# An antibody Fv against YbeY

The target was the bacterial endoribonuclease YbeY.

Target sequence: MSVRFLYRAGGRAWARDLARAARGAVRLTLQDQGVTGPVEVSVVLADDATVRSLNRAYRGKDRTTDVLAFPQDGAGGLLGDVVISVEQAARQARRARHPLAREIALLAVHGTLHLLGYEDETPHGRRAMWEVQRRLVRAGTARRPKRR

Starting Fv, numbered sequentially along each chain: VH: QVQLQQSDAELVKPGASVKISCKASGYINDAHVIHWVKQKPEQGLEWIGYIILLFGSTKYNEKFKGKATLTADKSSSTAYMQLNSLTSEDSAVYFCKMQEEYYWGQGTTLTVSS VL: DIVMTQSQKFMSTSLGNRVSVTCKASQNVDIRVAWFQQKPGQSPKTLIYSNTKRHSGVPDRFTGSGSGTDFTLTINNVQSEDLAEYFCQQDRNLLLTFGGGTKLEIK

The two are predicted to dock like this:
């Protein structure tokens, strides 16, 4: 399995530790969920404007959000794309009083679970996702992210 | 205003490949989703797939996997569709369509003739 | 796949009349429906998106309505330039499917 990074968002380069945290979180999620064989996940660290545009296109909602997941059926085993707003993650990390890299990891786990078919529209689905996120990334005062 | 400008009509022989371009201009951002659509006069509109210009990720209609390959050049805001192993069934007008602003390109007529 | 069905392939009307073009989705598509106008030899032109929102420059005599699985494009005060084919489209999850089209004749 592999994780490919695409750095995007208003010409801003994101710190390498954020990219490393996201990569680690994706790999842990895939391992925890028993994914074997050659799969690829693409991770995009973006700004609010980029995520807002994608959220409008994909979900019909003209507002920013913290993470989007785009399931893909592409050749070469591409599972899909996880797009994280670094700016929204920073706001959430400050509120939860933990490092930004931890919030990025939580959002990367969340997005990867969506690529694996988890849903957060029902109470059961939300609890299942939250339990995996909590198990893989020790968050102090973290709350479950809004449904994607 | 946002515009989608497609490449010119193509006349090609069976078995060849063709690459059709769709350039987005105007006030756009890097996150644009470009769809490709096939139209034959008697068969209506068929969705081929999309590409997300920002990171080049694609989704295909199962019917067009292996026939169409979508690529993008984000620096020029241009999407490309390559059609392979052309047959007369591939003769159609091909449109690009922008998801976010709901604009259509002008169409590119492909004629596959022996 | 979500199938979009336009049961009337042809419709005929007179100038000034009101016409309704219907479209039925095989599954709930919420409000993710668009309507296009296409004249012979031209590309489609978006009239309505998100079920009820008029695209830029579209006259207010074009309205979209419905929800879930049943959708209607209404053309009030039909004009001669409204001679065209009309398509519905859904875009749920960015997976497009199109109705078969309804040709409007004006007589």
């Amino acid at each position: 399995m592999s994780v490919r990074f695409l750095y995007r968002a208003g010409g801003r380069a994101w710190a390498r530790d954020l990219a490393r945290a996201a990569r680690g979180a994706v790999r842990l999620t895939l391992q925890d969920q028993g994914v074997t064989g050659p799969v690829e996940v693409s991770v995009v660290l973006a700004d609010d404007a980029t995520v807002r545009s994608l959220n409008r296109a994909y979900r019909g909602k003209d507002r920013t959000t913290d993470v989007l997941a785009f399931p893909q059926d592409g050749a070469g085993g591409l599972l899909g794309d996880v797009v994280i707003s670094v700016e929204q993650a920073a706001r959430q990390a400050r509120r939860a009083r933990h490092p930004l890299a931890r919030e990025i990891a939580l959002l990367a786990v969340h997005g990867t679970l969506h690529l694996l078919g988890y849903e957060d529209e029902t109470p059961h689905g939300r609890r299942a996702m939250w339990e995996v996120q909590r198990r893989l990334v020790r968050a102090g005062t973290a709350r479950r992210p809004k449904r994607r | 205003q946002v515009q989608l400008q497609q490449s010119d009509a193509e006349l090609v022989k069976p078995g060849a490949s063709v690459k059709i371009s769709c350039k987005a201009s105007g006030y756009i951002n890097d996150a644009h989703v470009i769809h490709w659509v096939k139209q034959k006069p008697e068969q209506g509109l068929e969705w081929i797939g999309y590409i997300i210009l920002l990171f080049g990720s694609t989704k295909y209609n199962e019917k067009f996997k292996g026939k169409a390959t979508l690529t993008a050049d984000k620096s020029s805001s241009t999407a490309y569709m390559q059609l392979n192993s052309l047959t007369s069934e591939d003769s159609a007008v091909y449109f690009c369509k922008m998801q976010e602003e709901y604009y259509w390109g002008q169409g590119t007529t492909l004629t596959v003739s022996s | 796949d979500i199938v979009m069905t336009q049961s009337q392939k042809f419709m005929s009307t007179s100038l000034g009349n009101r016409v309704s073009v219907t479209c039925k989705a095989s599954q709930n598509v919420d409000i993710r429906v668009a309507w296009f106008q296409q004249k012979p030899g031209q590309s489609p032109k978006t009239l309505i998106y998100s079920n009820t929102k008029r695209h830029s420059g579209v006259p207010d005599r074009f309205t979209g309505s419905g929800s879930g699985t049943d959708f209607t494009l209404t053309i009030n005060n039909v004009q001669s330039e409204d001679l065209a084919e009309y398509f519905c489209q859904q875009d749920r999850n960015l997976l497009l499917t199109f109705g078969g089209g309804t040709k409007l004749e004006i007589k």

All structures and binding outcomes described here came from computation rather than experiment.

## CDR-H1 and CDR-H2

The first design changed heavy-chain asparagine 29 to phenylalanine, leucine 53 to isoleucine and phenylalanine 55 to isoleucine. Asn29 had grazed target Ser53, Leu53 had no stable contact, and Phe55 had packed against target Leu6, Val44, Leu54, Asp81 and Val83. The predicted effect on affinity was strongly detrimental. No reliable pose emerged, and no single replacement could be blamed.

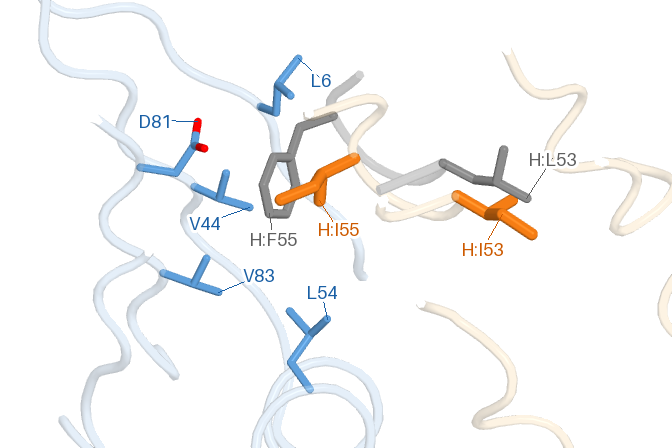
Heavy-chain positions 53 and 55 changed to isoleucine (old side chains gray, new orange), with target Leu6, Val44, Leu54, Asp81 and Val83 in blue. Only one of the repeated predictions is pictured each time, with dashes for its possible hydrogen bonds; the text follows the consensus of the predictions, so the two can differ.

Heavy-chain phenylalanine 55 to isoleucine was next combined with light-chain valine 29 to lysine and asparagine 93 to arginine. Val29 had made no lasting contact, and Asn93 had brushed target Tyr58. In silico, affinity improved, and this design became the incumbent. Ile55 still packed against target Leu6, Val44 and Asp81, while Lys29 stayed clear. Arg93 packed against target Tyr58 and Arg59 and formed a salt bridge with Glu121, which plausibly outweighed repulsion from Arg59, although its contribution was not isolated.

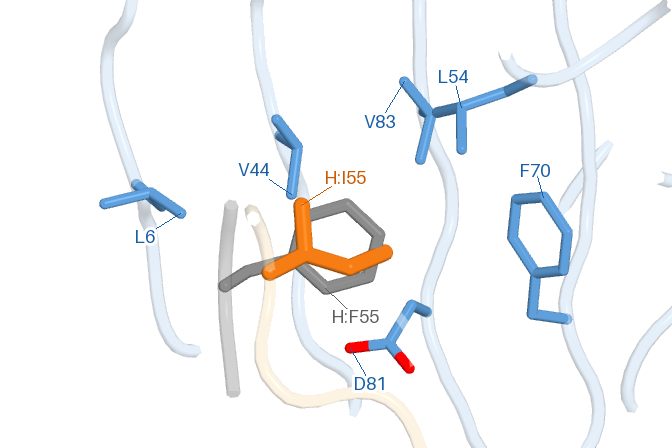
Heavy-chain phenylalanine 55 to isoleucine, with target Leu6, Val44, Phe70 and Asp81.

Heavy-chain asparagine 29 to phenylalanine was then paired with glycine 56 to aspartate. In the incumbent, Asn29 hydrogen-bonded to target Ser53, and Gly56 had no regular partner. Modelled association was disfavored. Asp56 only grazed target Gln72, and heavy-chain Asp30 and Leu54 lost hold of target Arg8. Phe29 could not keep the hydrogen bond, which may have contributed.

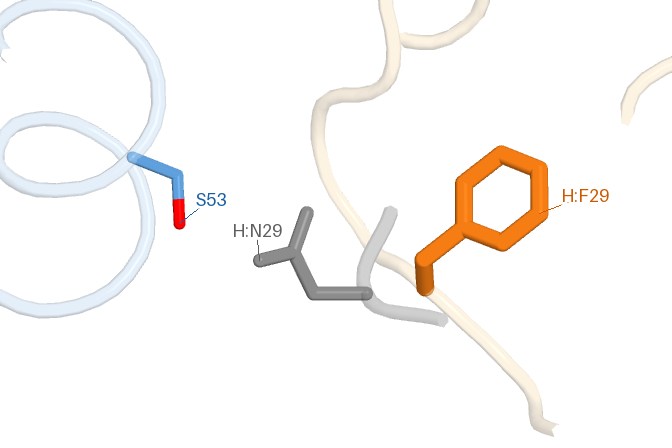
Heavy-chain asparagine 29 to phenylalanine, with target Ser53.

Heavy-chain leucine 53 to isoleucine, at a position without stable target contact, was tested alone. The expected effect on affinity was detrimental. Ile53 also stayed off the target, and heavy-chain Asp30 stopped packing against target Arg8. Branching nearer the backbone may have disturbed the loop.

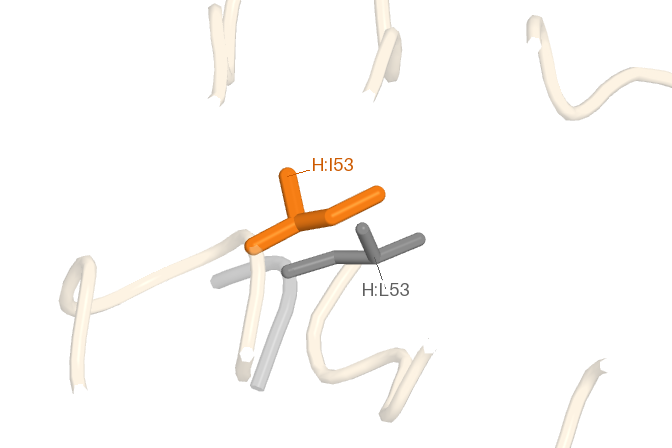
Heavy-chain leucine 53 to isoleucine, with no target residue near enough to draw.

## CDR-L1 and CDR-L3

Light-chain leucine 96 to valine shortened another residue with no persistent target contact. Computed affinity rose, and the design became the incumbent. Val96 remained out of contact, and heavy-chain Asp30 lost its packing and salt bridge with target Arg8. The contacts did not explain the gain.

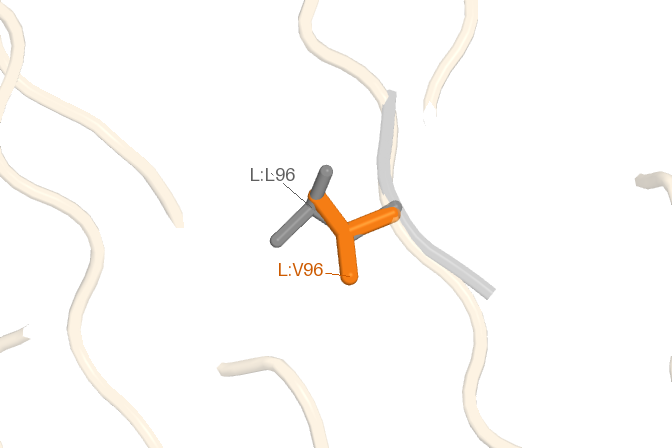
Light-chain leucine 96 to valine, with no target residue within drawing range.

Light-chain arginine 32 to proline replaced a residue that hydrogen-bonded to the backbone of target Arg56 and Ala57. Predicted association was strongly disfavored. Pro32 made no stable contact. Arginine probably suited the exposed carbonyls at the end of this target helix, to which proline could donate nothing, and proline may also have strained the loop.

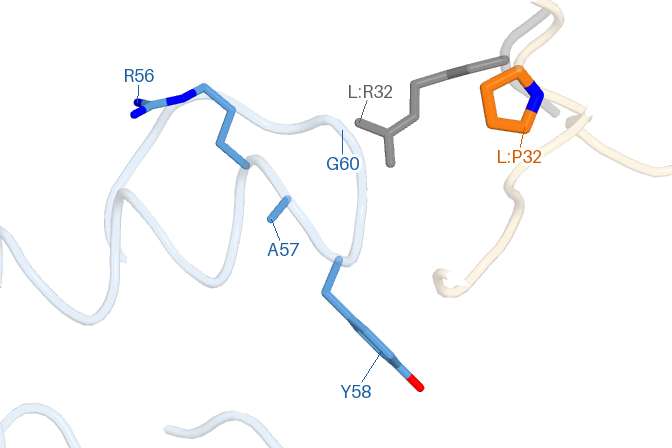
Light-chain arginine 32 to proline, with target Arg56, Ala57, Tyr58 and Gly60.

Light-chain arginine 92 to tyrosine altered a position with no consistent target partner. Essentially no effect on affinity was expected, and the incumbent was kept. Tyr92 found no partner either, suggesting that this side chain mattered little here.

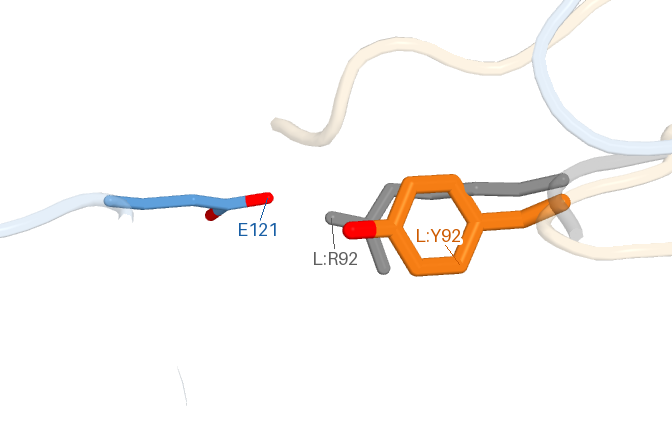
Light-chain arginine 92 to tyrosine, with target Glu121.

## Light-chain position 93 and the heavy-chain loops

Light-chain arginine 93 to glycine accompanied heavy-chain asparagine 29 to phenylalanine and glycine 56 to aspartate. Arg93 had held target Tyr58 through packing and a backbone hydrogen bond, and Glu121 through a salt bridge. Asn29 had bonded to target Ser53, and Gly56 had skimmed Gln72. In silico, affinity declined sharply. Gly93 only brushed Tyr58, and neither new heavy-chain residue engaged. The heavy-chain pair had cost less on an earlier incumbent, suggesting that losing Arg93 deepened the fall.

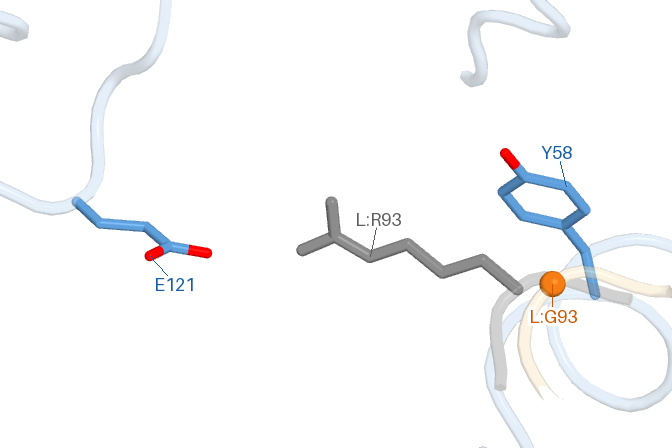
Light-chain arginine 93 to glycine, with target Tyr58 and Glu121.

Light-chain arginine 93 to tyrosine was combined with heavy-chain glutamine 99 to lysine and glutamate 101 to leucine. Besides the Arg93 contacts, this involved Gln99's packing on target Ala57; Glu101 had no steady partner. Modelled association was heavily disfavored, with no dependable pose. Tyrosine could not form the salt bridge, and Lys99 may have added positive charge near an arginine-rich helix, but these possibilities were not separated.

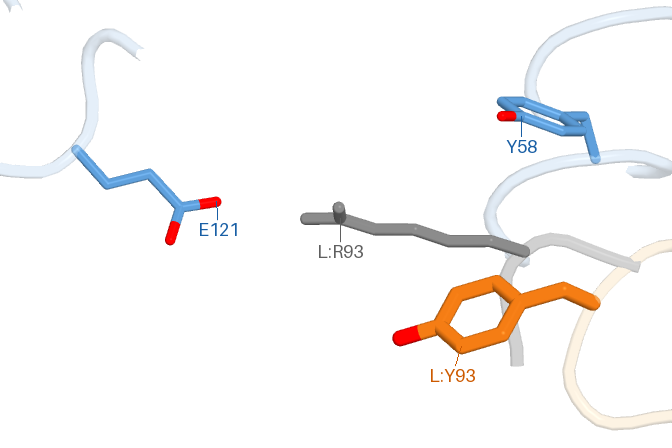
Light-chain arginine 93 to tyrosine, with target Tyr58 and Glu121.

Light-chain arginine 93 to histidine was paired with heavy-chain serine 57 to glycine. Ser57 had hydrogen-bonded to target Gln72 and Asp81, while Arg93 held Tyr58 and Glu121. The predicted effect on affinity was severely detrimental. His93 packed against Tyr58 but lost Glu121, and Gly57, lacking a hydroxyl, scarcely reached either partner. Both polar losses may have counted.

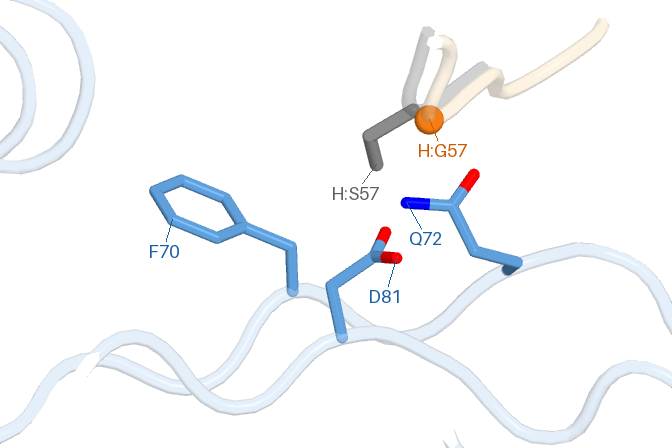
Heavy-chain serine 57 to glycine, with target Phe70, Gln72 and Asp81.

## The target's sheet and adjoining helix

Heavy-chain isoleucine 55 to proline came with light-chain arginine 32 to glutamate. Ile55 had packed against target Val44, Phe70 and Asp81, and Arg32 had bonded to the target helix backbone. Computed affinity fell far below the incumbent's. Pro55 lost Phe70, and Glu32 merely grazed target Gly60. A carboxylate could not donate hydrogen bonds to carbonyls, a likely liability shared with proline at position 32.

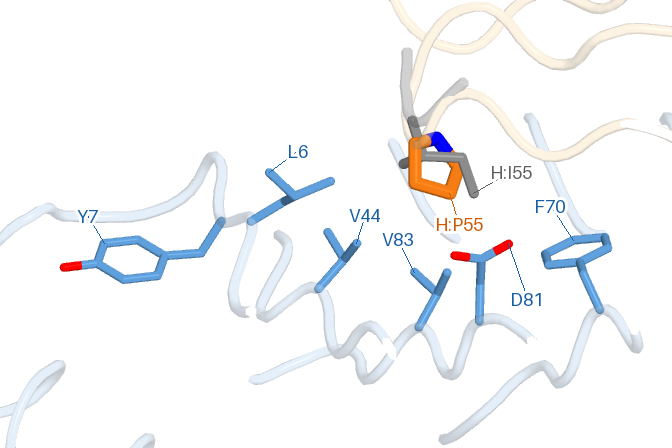
Heavy-chain isoleucine 55 to proline, with target Val44, Phe70, Asp81 and Val83.

Heavy-chain alanine 31 to tyrosine and leucine 54 to isoleucine followed. Ala31 had packed against target Leu54, and heavy-chain Leu54 had brushed target Thr50. Predicted association was disfavored. Tyr31 packed against target Ser53 instead, Ile54 met target Arg8, and heavy-chain Ile52 lost target Leu54. Tyrosine may have been too bulky for alanine's place against the helix.

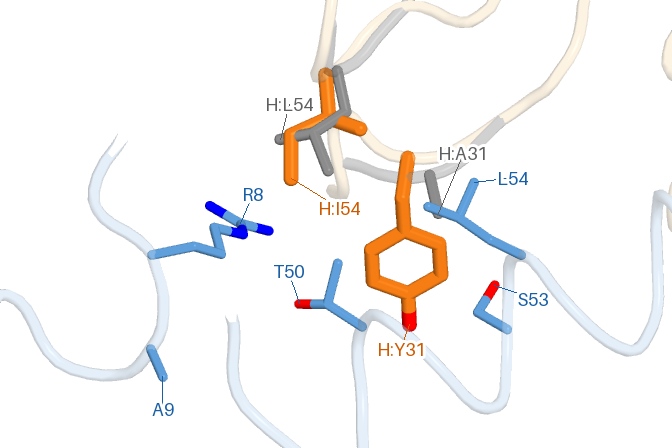
Heavy-chain alanine 31 to tyrosine and leucine 54 to isoleucine, with target Arg8, Thr50, Ser53 and Leu54.

Another design changed heavy-chain asparagine 29 to phenylalanine, heavy-chain histidine 32 to leucine and light-chain arginine 93 to aspartate. Asn29 had bonded to target Ser53, His32 had no stable contact, and Arg93 had engaged target Tyr58 and Glu121. The expected effect on affinity was strongly detrimental. Phe29 and Leu32 only skimmed Ser53, and Asp93 only brushed Tyr58. Reversing the charge that paired with Glu121 probably contributed.

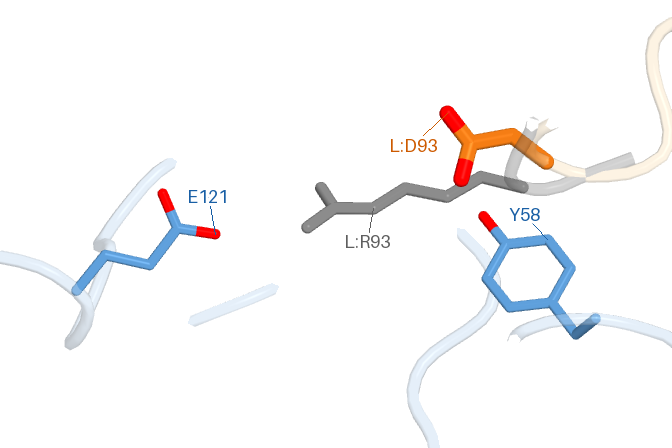
Light-chain arginine 93 to aspartate, with target Tyr58 and Glu121.

Heavy-chain alanine 31 to lysine and leucine 54 to isoleucine were combined with light-chain leucine 94 to arginine. The old residues had, respectively, packed on target Leu54, grazed Thr50, and packed on Ala57 and Tyr58. In silico, affinity dropped steeply, and no reliable pose was found. Long cationic side chains may have fitted poorly at the two largely nonpolar packing sites.

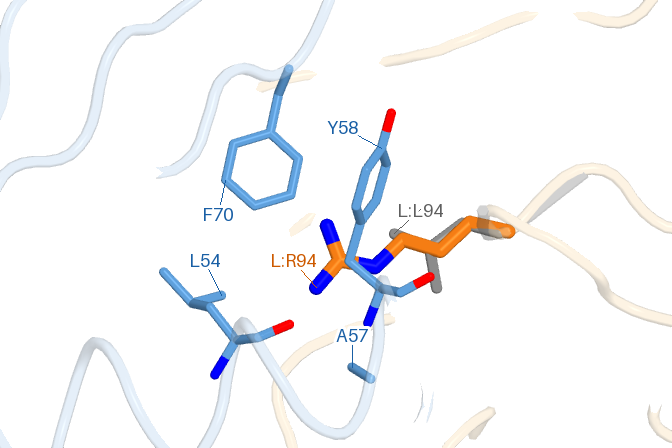
Light-chain leucine 94 to arginine, laid onto the earlier design's pose, with target Leu54, Ala57, Tyr58 and Phe70.

Heavy-chain serine 57 to leucine and light-chain arginine 32 to leucine replaced residues that had hydrogen-bonded to target Gln72 and Asp81 and to the helix backbone, respectively. Modelled association was strongly disfavored, and the pose was uncertain. Leucine's side chain could make none of those bonds, a plausible cause at either position.

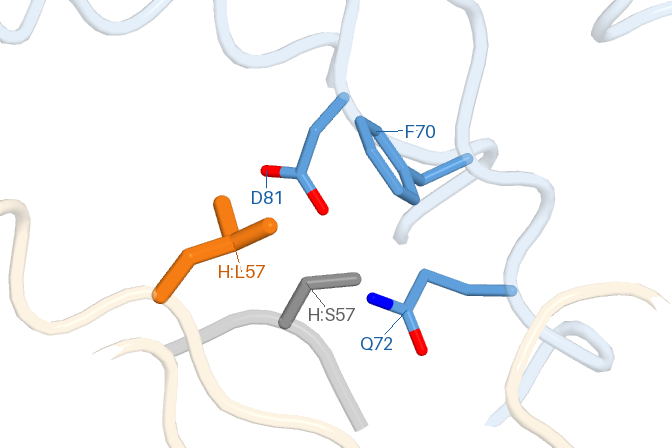
Heavy-chain serine 57 to leucine, with target Phe70, Gln72 and Asp81.

Heavy-chain glycine 56 to aspartate was paired with light-chain leucine 94 to methionine. Gly56 had grazed target Gln72, and Leu94 had packed against target Ala57 and Tyr58. The predicted effect on affinity was beneficial, and both replacements were kept. Met94 preserved that packing, and Asp56 lightly touched target Arg8 and Gln72. Heavy-chain Thr58 took over the Gln72 hydrogen bond from Ser57, and heavy-chain Glu100 gained a salt bridge with target Arg56. Flexible methionine or the added negative charge may have allowed better seating, but neither was tested alone.

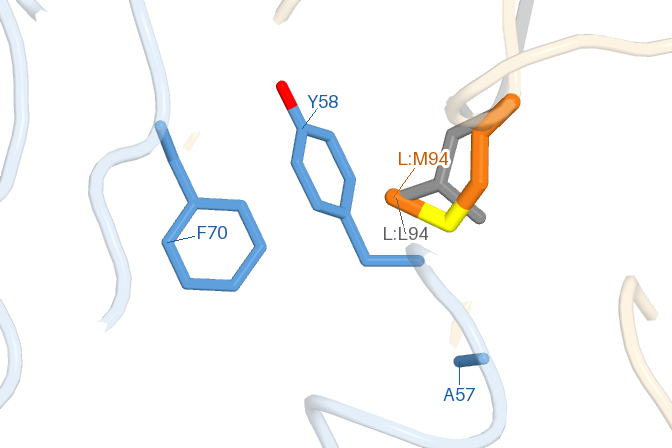
Light-chain leucine 94 to methionine, with target Ala57, Tyr58 and Phe70.

## The complete interface

This last design was the best overall, with a confidently modelled interface and predicted binding far better than at the start. It carried heavy-chain Ile55 and Asp56 and light-chain Lys29, Arg93, Met94 and Val96.

Final sequence: VH: QVQLQQSDAELVKPGASVKISCKASGYINDAHVIHWVKQKPEQGLEWIGYIILLIDSTKYNEKFKGKATLTADKSSSTAYMQLNSLTSEDSAVYFCKMQEEYYWGQGTTLTVSS VL: DIVMTQSQKFMSTSLGNRVSVTCKASQNKDIRVAWFQQKPGQSPKTLIYSNTKRHSGVPDRFTGSGSGTDFTLTINNVQSEDLAEYFCQQDRRMLVTFGGGTKLEIK

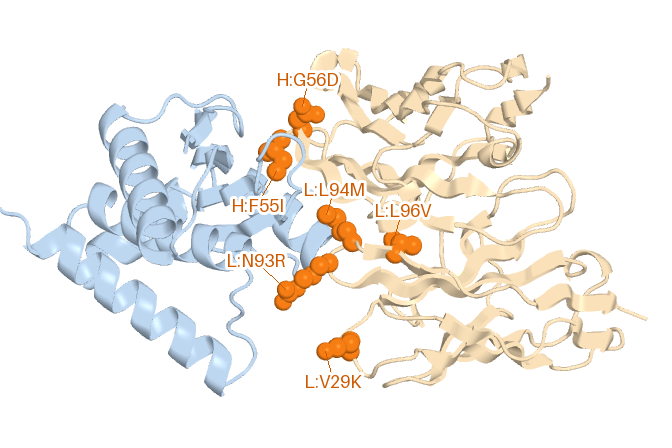
The final complex, with the target pale blue, the binder pale orange and side chains differing from the start as orange spheres.

Along the target's Ser53–Tyr58 helix, the predictions favored light-chain Arg32 donating hydrogen bonds to the backbone, a flexible nonpolar side chain at light-chain 94 and a small one at heavy-chain 31. Heavy-chain Gln99 and Glu100 packed against target Ala57, with Glu100 also pairing with Arg56. Light-chain 93 called for a long cationic side chain spanning target Tyr58 and Glu121, where light-chain Arg92 finally joined it.

Around target Val44 and Phe70, the predictions favored hydrophobic packing by heavy-chain Ile55 and Ile52. Beside them, heavy-chain Ser57 and Thr58 supplied hydrogen bonds to target Asp81 and Gln72, and heavy-chain Lys59 and Lys65 paired with target Asp73.

Proline at light-chain 32 and isoleucine at heavy-chain 53 were each disfavored alone. On the weaker evidence of combined replacements, the predictions also argued against any other loss of light-chain Arg32, loss of light-chain Arg93 or heavy-chain Ser57, arginine at light-chain 94, proline at heavy-chain 55, and bulky residues at heavy-chain 29 or 31.